Our target is a bacterial Type I secretion C-terminal target domain-containing protein.

Here is its sequence: MLFGGAGADIITGGAGADRIQGGAGSDTLTGGAGSDVFAWTLADRGTTAAPPQDTITDFNVATPAAGGDVLDLRDLLSGENAGNLANFIHFSTDGTSTTIQISSTGAFSGSNYGTATDQTIVLQNVNLFSGGLSTDQQIIQDLLNKSKLVVDG

And here is the minibinder we start from: QSQEEVAETFFEVLKALQNKFKKIKKFNKYFKKVLKIVKKFKKLLKKGKATRKKFRRFLRKLMKNLRKFAKAARKNKILHRKLRQVIEYARAHL

The two are predicted to dock like this:
Amino acid sequence: MLFGGAGADIITGGAGADRIQGGAGSDTLTGGAGSDVFAWTLADRGTTAAPPQDTITDFNVATPAAGGDVLDLRDLLSGENAGNLANFIHFSTDGTSTTIQISSTGAFSGSNYGTATDQTIVLQNVNLFSGGLSTDQQIIQDLLNKSKLVVDG
Amino acid sequence: QSQEEVAETFFEVLKALQNKFKKIKKFNKYFKKVLKIVKKFKKLLKKGKATRKKFRRFLRKLMKNLRKFAKAARKNKILHRKLRQVIEYARAHL
Repeated sequence: MLFGGAGADIITGGAGADRIQGGAGSDTLTGGAGSDVFAWTLADRGTTAAPPQDTITDFNVATPAAGGDVLDLRDLLSGENAGNLANFIHFSTDGTSTTIQISSTGAFSGSNYGTATDQTIVLQNVNLFSGGLSTDQQIIQDLLNKSKLVVDG
Repeated sequence: QSQEEVAETFFEVLKALQNKFKKIKKFNKYFKKVLKIVKKFKKLLKKGKATRKKFRRFLRKLMKNLRKFAKAARKNKILHRKLRQVIEYARAHL
């Protein structure tokens, strides 16, 4: 377990499978080699006026069995199930990187992402829209199918 | 985080959990109790009467009732886990 605490932190995992939690504030997270789990808790959420932005510099898109990385949101989200995840998680891309906006209590309504986000995660140089994925539901389902997103059902 | 933001977080989180688990009737009284505690403190905030002493008393009362709720929810692993996270959030603000 690697934990940065409050404030803007830089956390680097080493070789091997790591569990990385940046904590409160906007953090820069590097998993390193091995299948790593990036995790958030309720204490890590910010406000909708000033959501923290964590950046993962090396998120590996392979399945965890092939050495790829995992986003674990179970302790950040409240009230989620398989049918409502688009109320909590929104994806966008600039063509190179993916930005994940989160409402920890499921307040997204399809157009309020700028005002309802309380946590942001950037996957640097990773485009989750590749391979023809274009909607939140498609990306969420793809990540769930690959065991790369962990939520409560 | 201000007292207003913390209180609003408790309210939003507990309401989201209440909505998810509303079909399990044995939890209704626990959700009502913890939400009532949060609502009472939110009224003090709205009236400008919240002090740091009253905020700490609110957190302690909320934690006491959340621990009772978590014990009652012990066999519901998802709800139990979520309640422990809310308890830890409260403890972090004491």

Every structure and binding outcome we discuss comes from computation, and none has been measured.

## Mutant 1: Q1M+E5D

Once Q1M+E5D is introduced into the binder, its predicted interaction with the target strengthens. Q1, at the binder's tip, has no steady partner, whereas methionine brushes the target's R45 and T47. In helix 1, position 5 rests against target T47 as either glutamate or aspartate. We can't divide the credit, and both changes go into the reference, our best design so far.

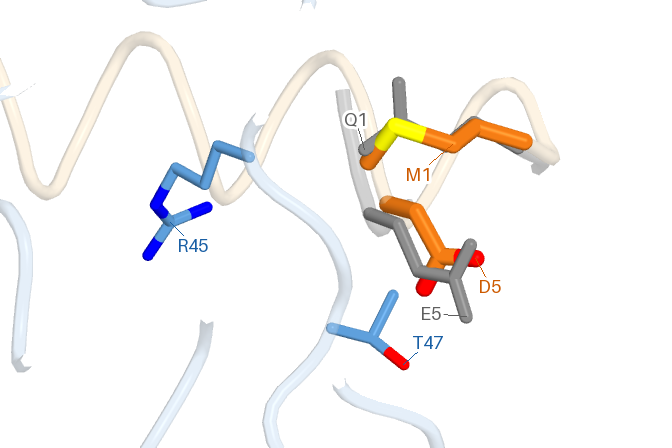
Q1M+E5D beside target R45 and T47, with old side chains in gray, new ones in orange and target residues in blue. Each close-up shows one of several predicted models, with close polar atoms joined by dashes; the text follows the consensus of the predictions, so the two can differ.

## Mutant 2: T9K

We evaluate T9K for its effect on binding, and the prediction is unfavorable. The threonine, in helix 1, hydrogen-bonds to target R45. Lysine reaches the backbone of target L42 and R45, but brings its positive charge close to that arginine, and the binder's V13 and L17 lose their packing. Repulsion plausibly outweighs the new bonds, and the reference stays.

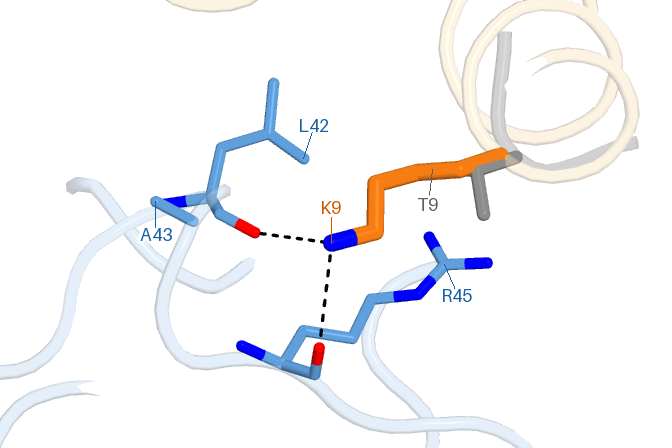
T9K with the target's L42, A43 and R45.

## Mutant 3: A16Q+L17K+Q85Y

In this model, A16Q+L17K+Q85Y appears to leave the binder far worse at binding the target. In the reference, A16 and L17 of helix 1 lie against target S78, and Q85 of helix 4 against target D75. Added bulk or charge may fit poorly there, but the mutant can't be placed reliably, so we have no new contacts to inspect. We keep none of it.

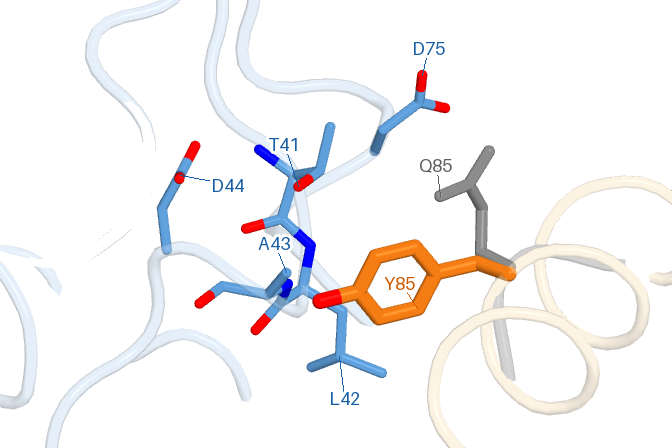
Q85Y overlaid on the reference pose, near target L42, A43 and D75.

## Mutant 4: A16N+K20Q+Y89V

With A16N+K20Q+Y89V in place, the modelled interaction weakens, and the reference holds. N16 adds hydrogen bonds to the backbone of target S78 and T105, and V89, in helix 4, still meets target L42 and A43. But Q20, in helix 1, gives up lysine's bonds to the backbone of target E80 and G153. That loss could be responsible, as could the smaller side chain at 89.

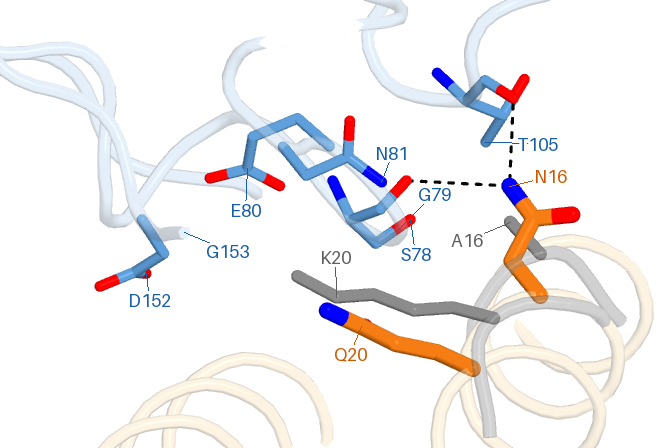
A16N+K20Q among target S78, G79, E80, T105 and G153.

## Mutant 5: T9I

For T9I, the computed verdict on binding is favorable. Isoleucine gives up threonine's hydrogen bond to target R45 but still leans on that residue, and the binder's M1 now settles against target G46. Remember that arginine has a hydrocarbon stem beneath its charged tip, which a nonpolar neighbor may cover well. T9I joins the reference.

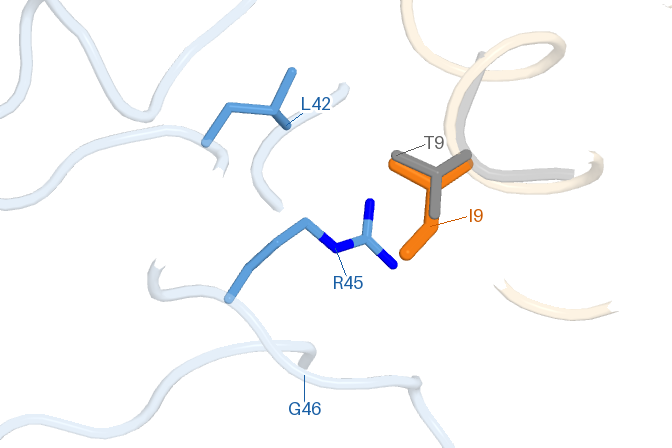
T9I next to target L42, R45 and G46.

## Mutant 6: E12D+V13D+V86A

E12D+V13D+V86A appears, in the model, to make binding much poorer, so we drop it. In helix 1, shortening E12 removes its salt bridge to target R45. D13 forms its own bridge to that arginine, but puts a charge against target L42, where valine offered a nonpolar surface. Stripping water from a carboxylate is costly, which may be the trouble. Position 86, in helix 4, only grazes that leucine either way.

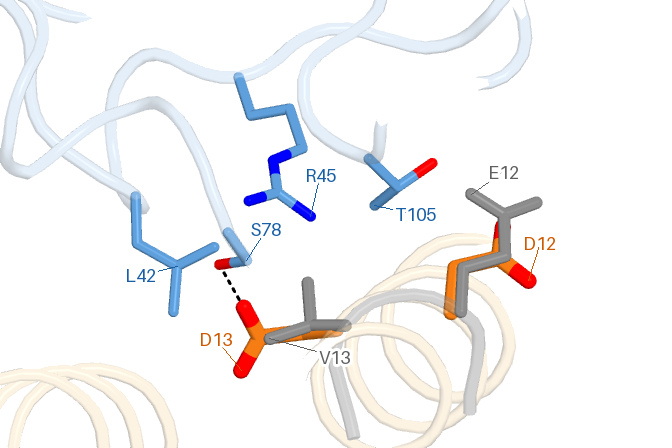
E12D+V13D with target L42, R45, S78 and T105.

## Mutant 7: E12N+R81W+K82I

Once we introduce E12N+R81W+K82I, predicted binding weakens sharply, and no trustworthy pose emerges. Consider the salt bridges these residues make in the reference: E12 to target R45 and, from helix 4, R81 to target D75 and D152, and K82 to target E80 and D152. Neutral replacements can't supply that charge pairing, a likely reason for the drop. The reference is unchanged.

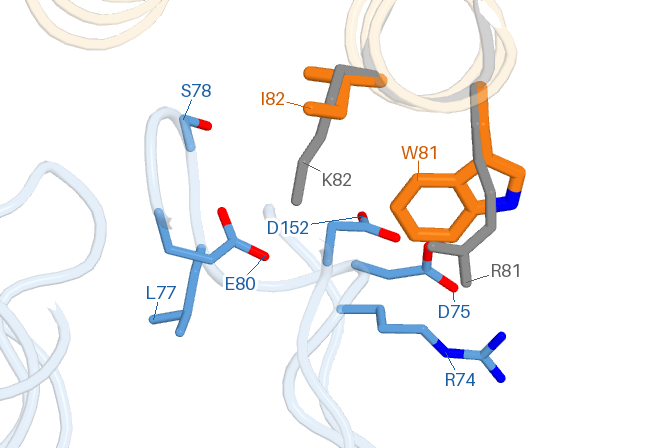
R81W+K82I overlaid on the reference pose, near target R74, D75, E80 and D152.

## Mutant 8: A16V+Q85N+Y89F

We assess A16V+Q85N+Y89F, and the predicted effect on binding is favorable. Where Q85 simply rested against target D75, the shorter asparagine hydrogen-bonds to both its side chain and its backbone. F89 covers target L42 and A43 without tyrosine's hydroxyl, while V16 only skims target S78, G79 and T105. The binder's E12 loses its bridge to target R45, so that pairing seems dispensable here. All three changes enter the reference.

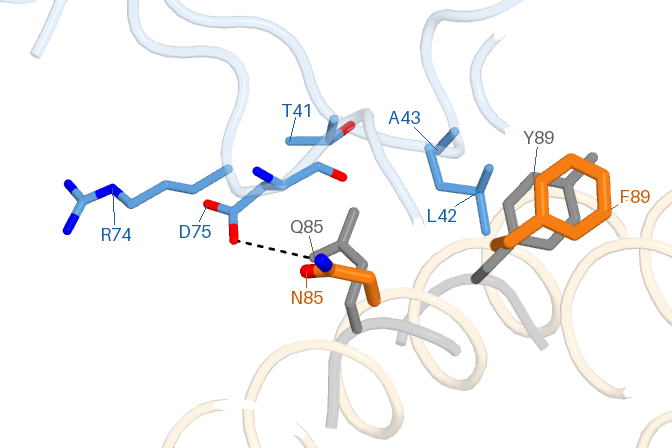
Q85N+Y89F beside target L42, A43 and D75.

## Mutant 9: V16A

In this model, V16A seems to leave the binder no better or worse at binding. Alanine sits against target T105, replacing valine's glancing contacts. This reversal suggests that the previous gain owes more to Q85N, Y89F or both than to position 16. The reference keeps valine.

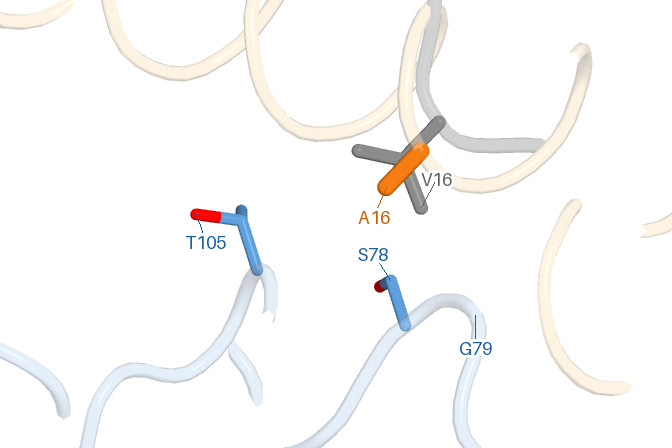
V16A near target S78, G79 and T105.

## Mutant 10: I9T+L44V+N85E

When I9T+L44V+N85E goes in, the computed interaction becomes far weaker, and we set it aside. E85 trades asparagine's hydrogen bonds to target D75 for a negative charge beside that acid. T9 undoes an earlier gain and hardly reaches target R45. Position 44, in helix 2, has no steady target contact in either form, so the other two changes are the likelier causes.

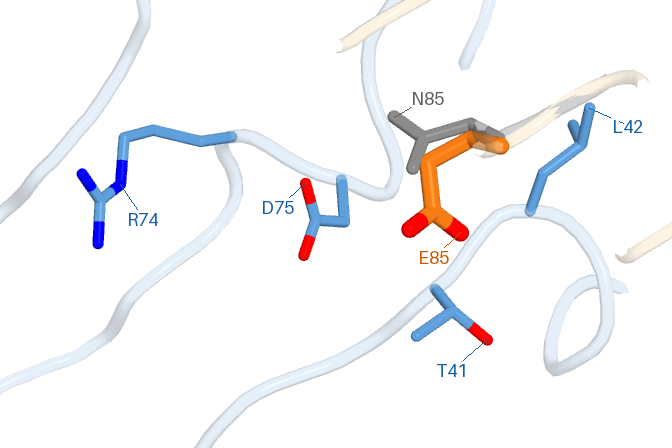
N85E with target T41, L42, R74 and D75.

## Mutant 11: V13Y+I78K

The predicted call on V13Y+I78K is strongly unfavorable, so neither change is kept. Tyrosine retains valine's contact with target L42 and adds hydrogen bonds to target L77 and S78, yet the binder's L17 and K82 lose their packing against that serine. Perhaps the ring crowds them out. Meanwhile, in helix 4, K78 exchanges isoleucine's packing against target D152 and G153 for a bond to the latter's backbone.

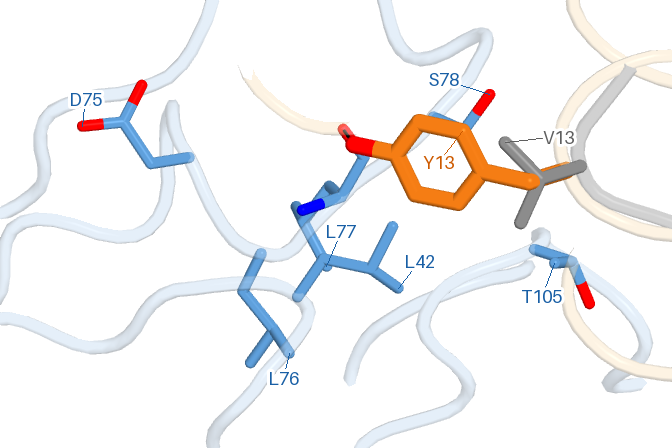
V13Y among target L42, L77, S78 and T105.

## Mutant 12: M1R+R81I+A92G

As modelled, M1R+R81I+A92G leaves the binder much less able to bind. R1 bonds to the backbone of target A43 and R45 instead of lying along target G46 and T47. I81 forfeits the salt bridges to target D75 and D152, and G92 loses a faint touch on target A43; glycine may also loosen helix 4. Any of these could contribute, and the reference stands.

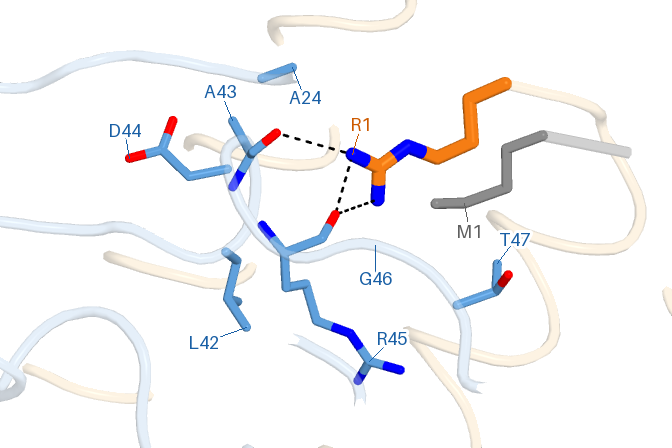
M1R beside target A43, R45, G46 and T47.

## Mutant 13: V16E+L17R

With V16E+L17R introduced, the expected interaction weakens greatly, and we discard the pair. E16 gains a hydrogen bond to target S78, but R17 only brushes the serine that leucine rested on. The binder's K20 also loses its hold on target G79 and E80. Long, charged side chains may unseat this stretch of helix 1.

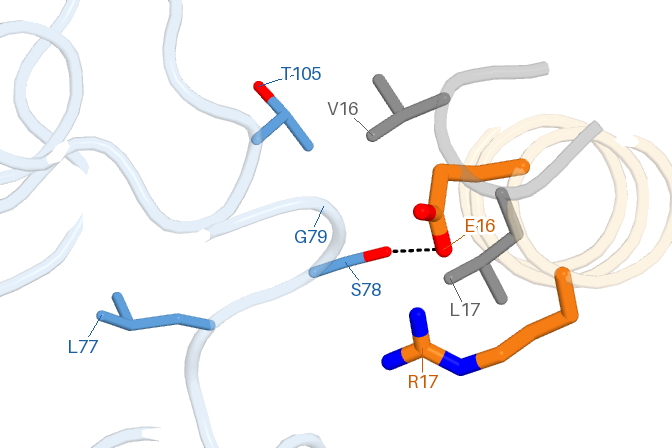
V16E+L17R with target L77, S78, G79 and T105.

## Mutant 14: R81I

We evaluate R81I alone, and the binding prediction is unfavorable. Arginine bridges to target D75 and D152, which isoleucine scarcely reaches. Those bridges seem worth having despite the like charge of target R74 nearby, so R81 stays. The drop is smaller than in mutant 12, suggesting that M1R, A92G or both add harm there.

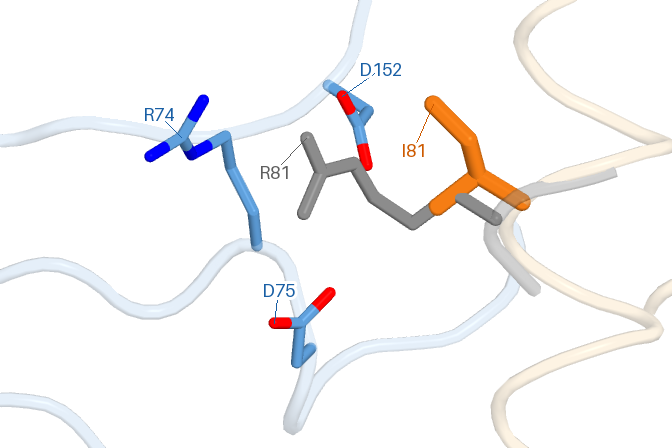
R81I near target R74, D75 and D152.

## Mutant 15: D5S+V13E

In the model, D5S+V13E appears to make the binder far poorer at binding. S5 keeps only a trace of aspartate's contact with target T47. E13 gains a salt bridge to target R45 and hydrogen bonds to target S78 and S104, but its charge sits by the target's nonpolar L42 and acidic D118. As with D13, polar bonds may not repay the cost of replacing valine. We keep the reference.

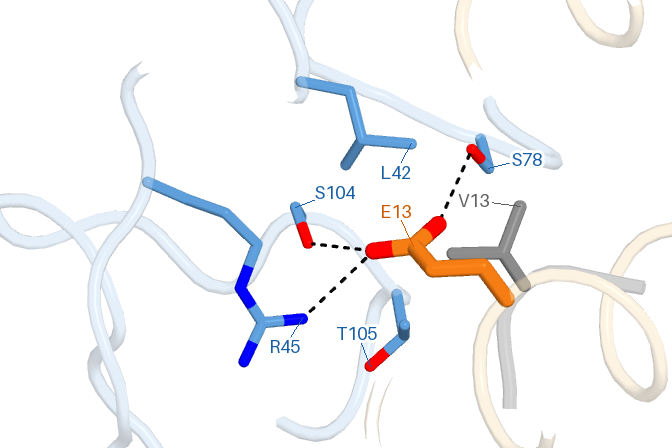
V13E among target L42, R45, S78, S104 and T105.

## Mutant 16: K82R

Once K82R is made, the predicted interaction weakens. Arginine repeats lysine's bonds to the backbone of target R74 and L77 and its bridges to target E80 and D152, so its own contacts don't explain this. Elsewhere, though, the binder's L17, I78 and R81 lose contacts, hinting that the broader tip nudges the interface out of position. Lysine stays.

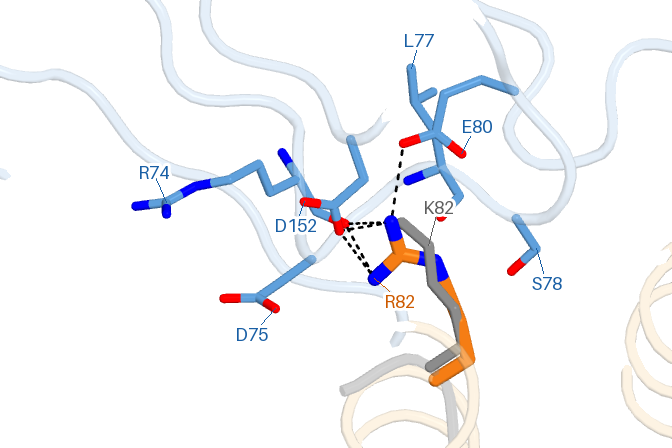
K82R with target R74, L77, E80 and D152.

## Mutant 17: V13L+R81Y+F89Y

For V13L+R81Y+F89Y, the computed effect on binding is highly unfavorable, and nothing carries forward. L13 still meets target L42 and adds target T105, while Y89 has the same partners as phenylalanine. Y81, however, loses arginine's salt bridges and finds no steady partner. That is the clearest suspect, though we can't clear the other changes.

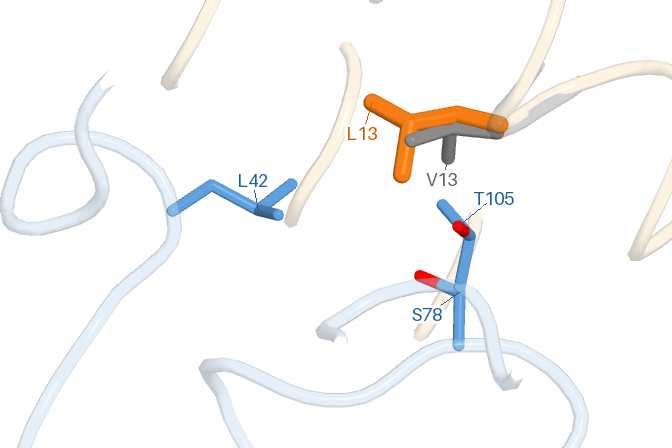
V13L beside target L42, S78 and T105.

## Mutant 18: M1N+V13Y

In this model, M1N+V13Y appears to leave binding far weaker, so the reference remains. N1 loses methionine's contact with target G46 and T47. Y13 again bonds to target L77 and S78, and again the binder's L17 comes off that serine. The repetition supports crowding, although tyrosine is never tested alone.

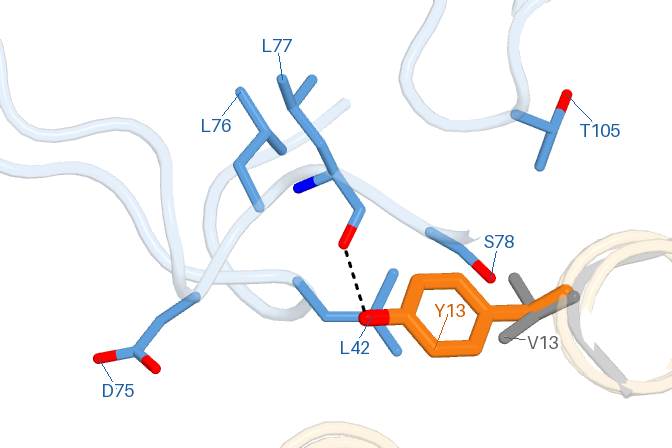
V13Y with target L42, L77, S78 and T105.

## What this target wants

The best design overall is mutant 8, which carries Q1M+E5D+T9I+A16V+Q85N+Y89F. It has a confidently modelled interface and is predicted to bind far better than our starting point.

Here is its sequence: MSQEDVAEIFFEVLKVLQNKFKKIKKFNKYFKKVLKIVKKFKKLLKKGKATRKKFRRFLRKLMKNLRKFAKAARKNKILHRKLRNVIEFARAHL

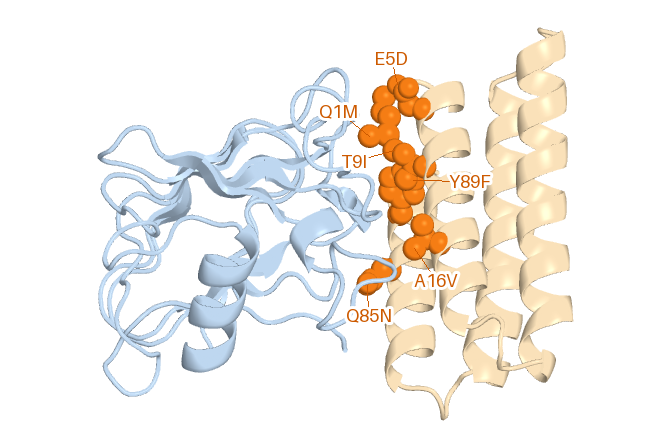
The whole final complex, with the target in pale blue, the binder in pale orange and side chains that differ from the start as orange spheres.

So what do the predictions favor? The binder's helices 1 and 4 carry the interface, mostly against target loops. Along helix 1, the preference is largely for nonpolar side chains of modest size: I9 on target R45, V13 on target L42 and L17 on target S78. Of these, only isoleucine's benefit is isolated. At one end, M1 and D5 lie against target T47; at the other, K20 reaches the backbone of target E80. Position 16 accepts alanine or valine.

On helix 4, the predictions favor positive charges facing the target's D75, E80 and D152, with arginine at 81 and specifically lysine at 82. With less direct evidence, they favor nonpolar I78 by target D152 and G153, a short neutral amide at 85 for target D75, and phenylalanine at 89 over target L42 and A43.

They argue against lysine at 9 and against removing the charge at 81. From combined changes, they also caution against acids or larger residues at 13, charge at 17 and an acid at 85. And be wary of a new hydrogen bond that costs a neighbor its packing, because here that trade repeatedly accompanies weaker predicted binding.